Student: The target is the flagellar protein FliJ from Hylemonella gracilis: MTQALRSLQLAIEMATRARDEADQALQHALRVLQNAQAQMAQLAGYADETDLRWTTANASALNGELMMHHRNFMGRLREAIQMQEGVLRNLERQAETARQRRVQREIKLKSFEQLLEKRLRERAVLAARREQKQMDEFAGQMHARQALARRMREESTGESR

The starting design is a 63-residue minibinder: MKIVEILKLLIKEWKMLIRIAKNDIKIVGDSDEAKEPKKLEKIWGKELEEVEEELRREKKEDD

Where do they meet?

Tutor: Nothing here is measured in a lab; the structures and outcomes are all computer predictions. Two binder helices lie along a helical stretch of the target. The first runs from the target's W54 and H69, past Y46, F73 and R76, to V87 and L91. The second covers the target's A80 and M83, with polar contacts on either side.

Student: What do the binder mutations M16→L and E47→R do to affinity?

Tutor: They reduce predicted affinity, and no reliable pose emerges. In the starting design, M16 in helix 1 rests on the target's Y46, and E47 in helix 2 hydrogen-bonds to N72 and forms a salt bridge with R76. Arginine could repel R76, but either mutation may be responsible.

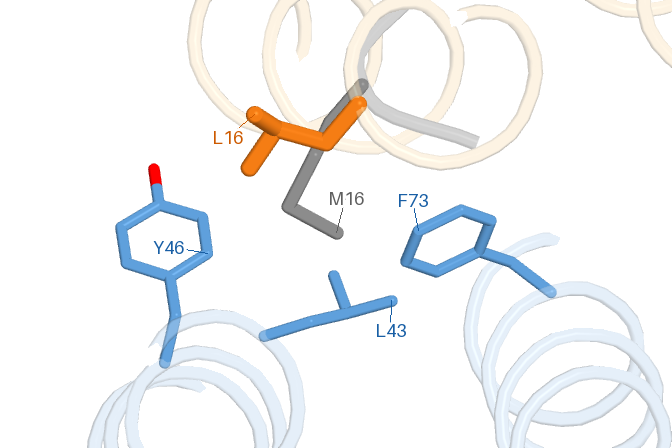
M16→L near the target's L43, Y46 and F73, with the old side chain gray, the new one orange and target residues blue. Only one of the repeated predictions is pictured each time, with dashes for its possible hydrogen bonds; the text counts only contacts that most of the models share.

Student: Do L10→Y and E47→N leave affinity intact?

Tutor: Yes, predicted affinity is about the same. L10 in helix 1 touches the target's H69; tyrosine also reaches F73 and hydrogen-bonds to H70. N47 only grazes the target's N72 and R76, while the binder's E13 gains a salt bridge with R53. Gains and losses may cancel. The starting design remains the current lead.

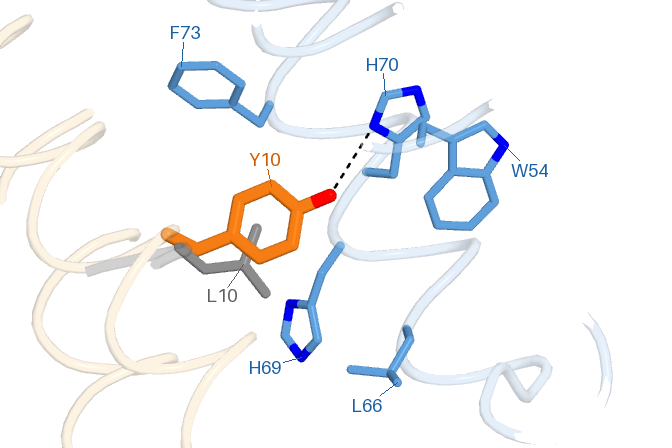
L10→Y among the target's W54, L66, H69, H70 and F73.

Student: With I43→K and E54→Q, does the design lose or gain affinity?

Tutor: It gains a great deal in the prediction. Both sit in helix 2. I43 hardly reaches the target's R76, whereas K43 forms a salt bridge with E79. E54 hydrogen-bonds to the target's H69 but lies near the negative E65; neutral Q54 only brushes both. Adding an attraction and removing a repulsion could each help, and their shares are unknown. This becomes the current lead.

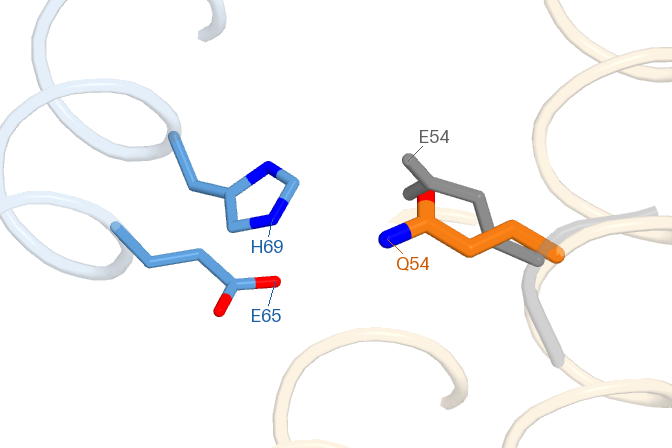
E54→Q beside the target's E65 and H69, with the old binder laid onto the new pose.

Student: What does V51→A do?

Tutor: It raises predicted affinity. Neither residue at this helix 2 position makes steady target contact, and elsewhere the binder's E13 and W44 lose contacts with R53 and E79. The contacts don't explain the gain, though alanine does favor a helix more than valine. A51 joins the current lead.

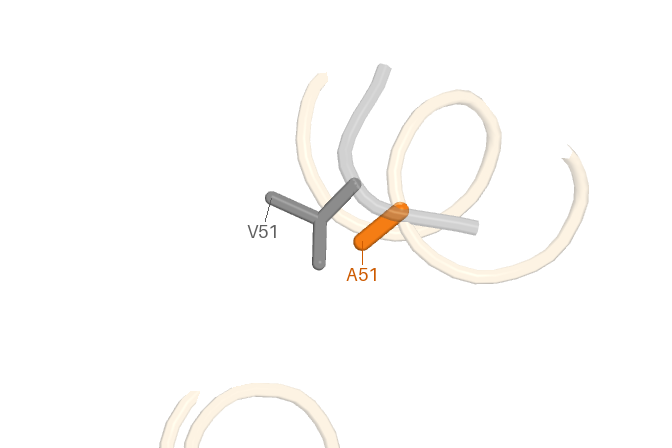
V51→A, with no target residue close enough to draw.

Student: Does affinity hold with I20→W and A21→H?

Tutor: No, predicted affinity drops sharply, with no dependable pose. In helix 1, I20 lies against the target's Q39 and L43, and A21 against M83. Both replacements are bulkier, so crowding is plausible at either position.

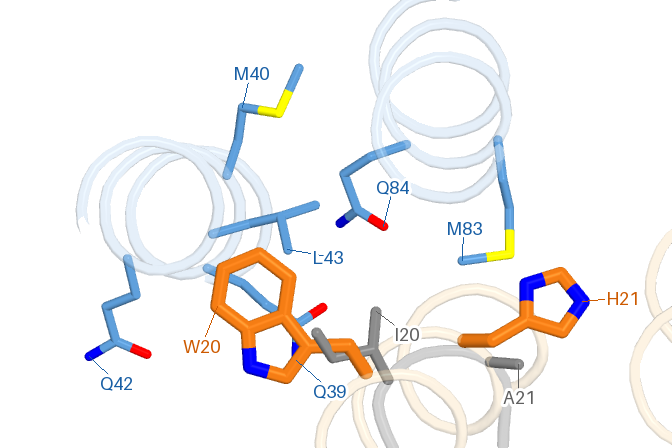
I20→W and A21→H laid onto the earlier pose, near the target's Q39, L43, M83 and Q84.

Student: Is L9→I with L10→V a loss or a gain against the current lead?

Tutor: A large predicted loss. Position 9 has no steady target contact either way. L10 touches the target's H69 and F73, but the shorter valine keeps only H69. Lost reach, or two β-branched residues weakening helix 1, may outweigh new contacts elsewhere, including the binder's L17 on F73.

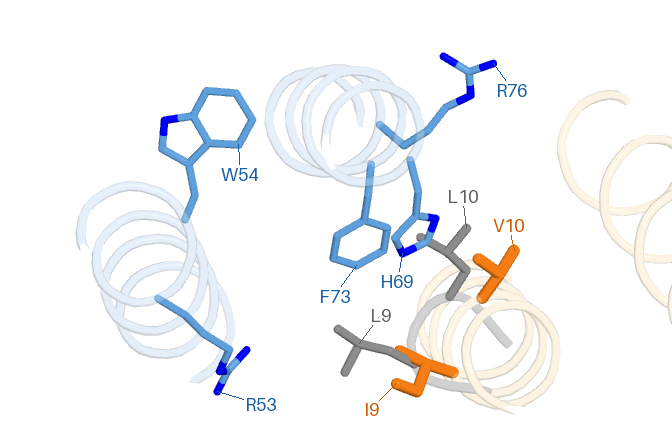
L9→I and L10→V near the target's R53, W54, H69, F73 and R76.

Student: How does N23→I affect affinity?

Tutor: It greatly reduces predicted affinity and leaves the pose uncertain. N23 in helix 1 only skims the target's Q39 in the current lead, so lost contact explains little. It does hydrogen-bond to Q39 in the starting design, which suggests a polar side chain suits this spot.

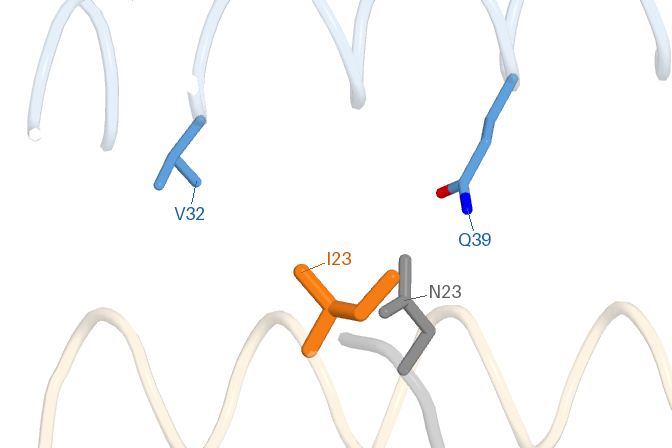
N23→I near the target's V32 and Q39.

Student: Do L9→R and A21→P preserve affinity?

Tutor: No, predicted affinity falls steeply, and no convincing pose is found. L9 has no steady target contact, while A21 rests on the target's M83. Proline could kink helix 1, and arginine could be repelled by the target's nearby R53. This design can't separate the two.

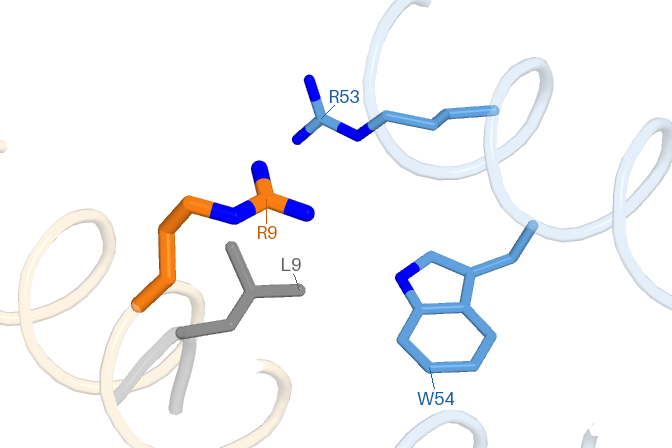
L9→R near the target's R53 and W54.

Student: Does L17→M lose or gain affinity?

Tutor: It loses heavily in the prediction. L17, midway along helix 1, touches the target's R76. Methionine keeps that contact and adds L77 and A80, and the binder's I6, L9 and M16 gain contacts too. None of this accounts for the loss, although methionine's flexibility may cost something. More contact need not mean a better design.

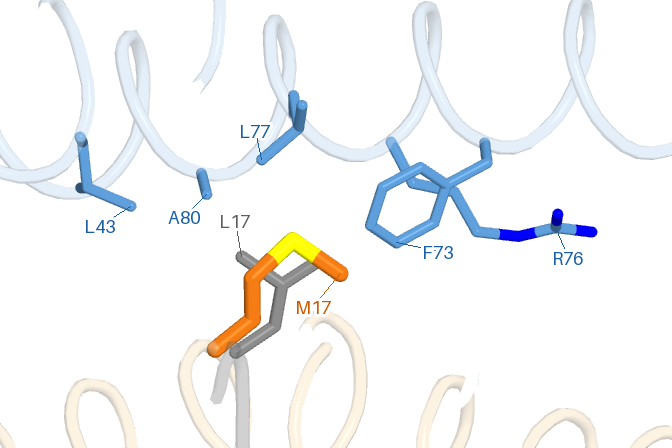
L17→M among the target's L43, F73, R76, L77 and A80.

Student: What do M1→N and I3→T do?

Tutor: They cut predicted affinity severely. Position 1 stays clear of steady target contact, and T3 gives up the faint touch of I3 on the target's E65 and H69. Farther along, the binder's L10 loses F73 and I27 loses V32. Changing the start of helix 1 may shift how the whole helix sits.

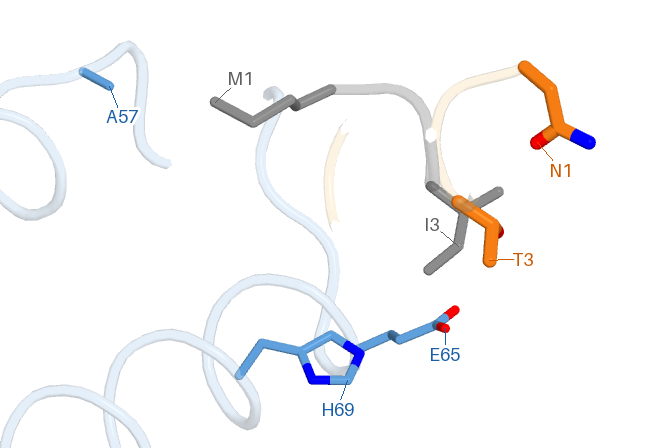
M1→N and I3→T with the target's A57, E65 and H69.

Student: Is affinity intact after D24→Y?

Tutor: No, it is predicted to drop a long way, with no trustworthy pose. D24 in helix 1 hydrogen-bonds to the target's Q84 and lies against V87. A tyrosine ring is probably too large to keep that arrangement.

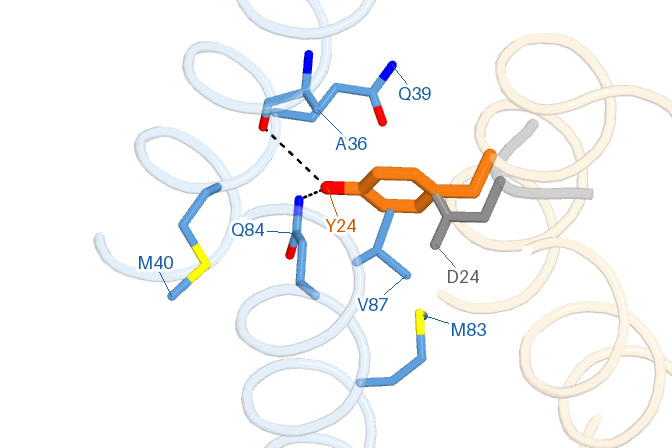
D24→Y near the target's Q39, M83, Q84 and V87.

Student: Does the E13→G design come out ahead or behind?

Tutor: Far behind in predicted affinity, and it cannot be placed with confidence. E13 in helix 1 lies against the target's F73 and forms a salt bridge with R76. Glycine removes both the packing and the charge, and probably loosens the helix as well.

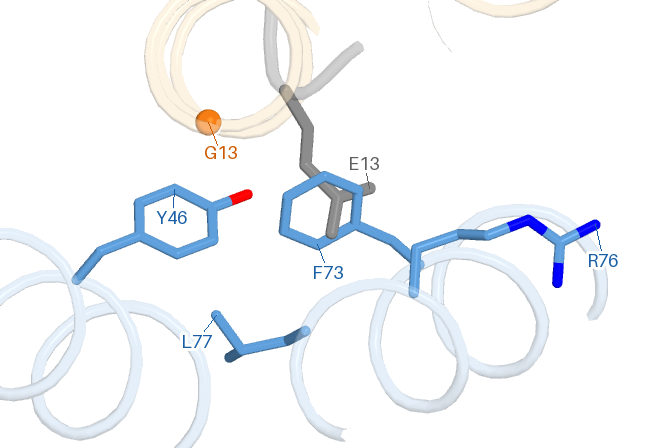
E13→G facing the target's Y46, F73, R76 and L77.

Student: What happens with D24→S and K43→F?

Tutor: Predicted affinity falls a great deal, and the pose is unresolved. Serine may be too short to replace D24 against the target's Q84 and V87, and phenylalanine cannot make K43's salt bridge with E79. Either loss could matter.

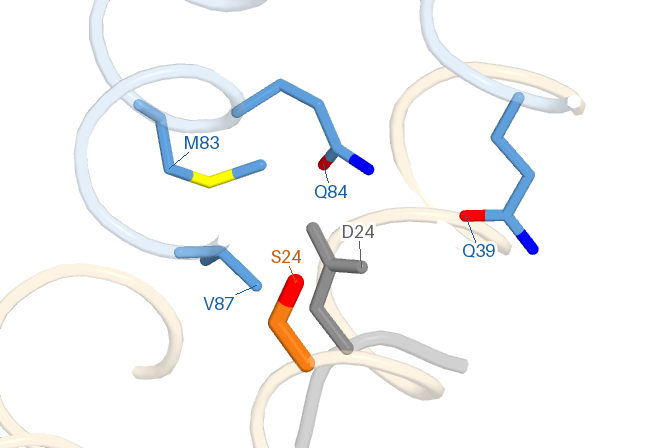
D24→S near the target's Q39, M83, Q84 and V87.

Student: Does I27→A leave affinity unchanged?

Tutor: No, predicted affinity increases. Late in helix 1, I27 touches the target's V32 and L91, while alanine keeps only L91. The binder's N23 regains its hydrogen bond to Q39, though W44 loses one to E79. The smaller side chain may let this end of the helix settle better. A27 is carried into the current lead.

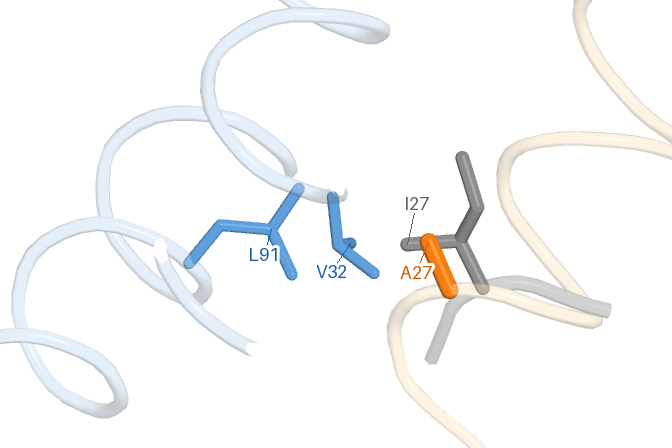
I27→A beside the target's V32 and L91.

Student: Does E13→K lose or gain against that design?

Tutor: It loses predicted affinity. Here E13 touches the target's Y46, F73, L77 and R76, its salt-bridge partner. Lysine keeps only F73 and adds a hydrogen bond to T50. The binder's K43 also ends up near the like-charged R76. Losing the charge pair is a likely cause.

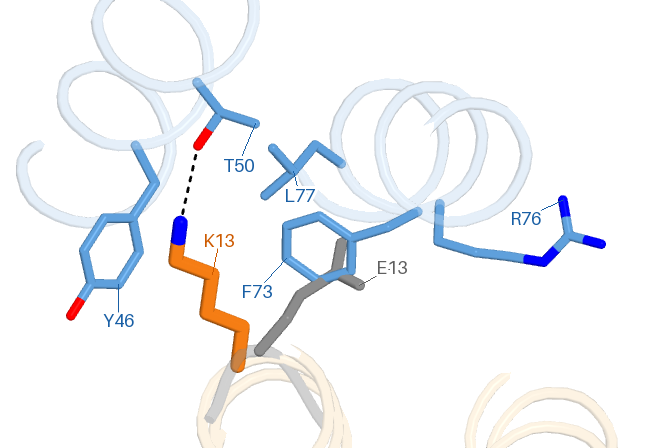
E13→K among the target's Y46, T50, F73, R76 and L77.

Student: And what does E13→R do?

Tutor: It reduces predicted affinity. Arginine touches the target's F73 and hydrogen-bonds to Y46 and T50, but gives up the R76 salt bridge and approaches the positive R53. As with lysine, the binder's I6 loses H69 and L10 loses W54. Both do less harm than glycine, suggesting that a long side chain helps and a negative one helps more.

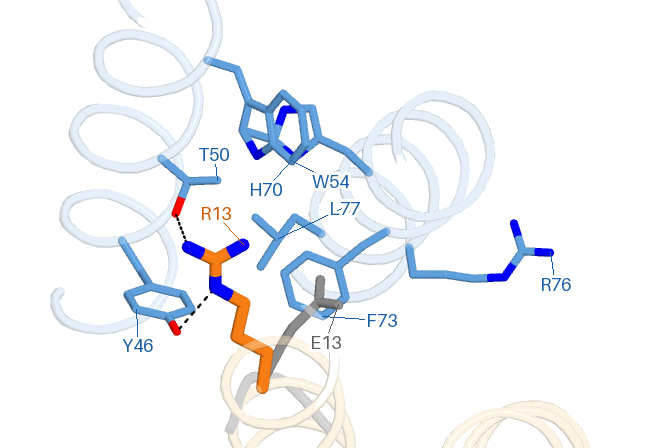
E13→R near the target's Y46, T50, F73, R76 and L77.

Student: Does affinity hold with P37→L?

Tutor: Yes, it is essentially unchanged in the prediction. Both side chains in helix 2 rest on the target's M83. The binder's A21 and W44 lose M83 while E33 picks it up, so contacts seem to be traded without net benefit. The current lead keeps P37.

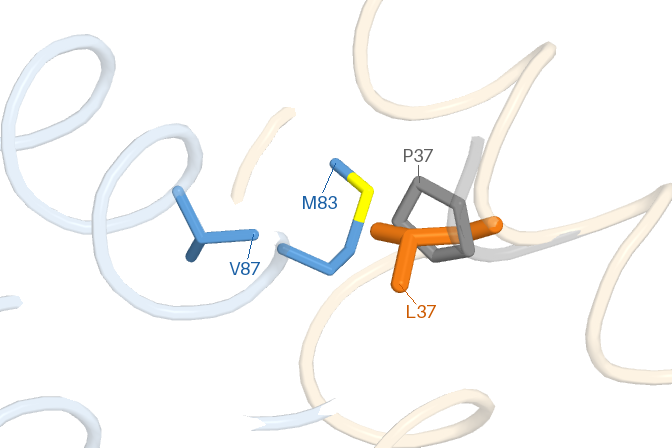
P37→L beside the target's M83 and V87.

Student: Is D24→N a loss or a gain?

Tutor: Neither, by prediction. Asparagine keeps aspartate's hydrogen bond to the target's Q84 and its contact with V87. Set beside the tyrosine and serine designs, this suggests that size and hydrogen bonding matter more here than charge. The current lead keeps D24.

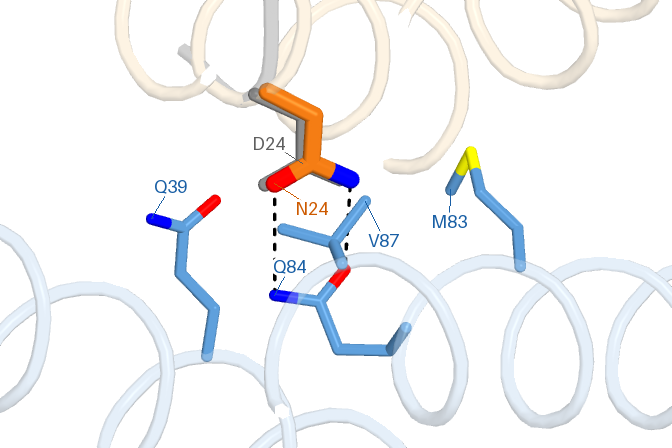
D24→N near the target's Q39, M83, Q84 and V87.

Student: Which design is best overall?

Tutor: The one carrying I27→A, I43→K, V51→A and E54→Q. Its predicted affinity is far above the starting design's, and its interface is modelled with confidence: MKIVEILKLLIKEWKMLIRIAKNDIKAVGDSDEAKEPKKLEKKWGKELEEAEEQLRREKKEDD

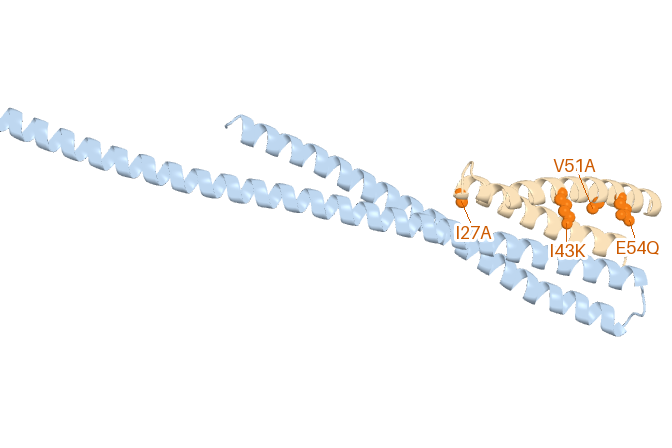
The final complex, with the target pale blue, the binder pale orange and side chains that differ from the start as orange spheres.

Student: So what does this target want from a binder?

Tutor: The predictions favor hydrophobic packing along helix 1, with well-placed charges. The binder's I6, L9 and L10 cover the target's patch of W54, L66, H69 and F73. L17 meets R76 and A80, and I20 meets Q39 and L43. The target's M83 is enclosed by the binder's A21, P37, L40 and W44.

For charge, they favor glutamate at binder position 13, facing the target's R76. They also favor lysine at 43, facing E79, together with neutral glutamine at 54, near E65, though those two are only assessed as a pair. Position 23 suits asparagine toward Q39, position 24 takes aspartate or asparagine toward Q84, and both 27 and 51 do better as alanine.

They disfavor glycine or a positive charge at 13, methionine at 17, isoleucine at 23 and tyrosine at 24. With less certainty, since these mutations come in pairs, they argue against bulk at 20 and 21, proline or added β-branching in helix 1, arginine at 47, and more polar residues at 1 and 3.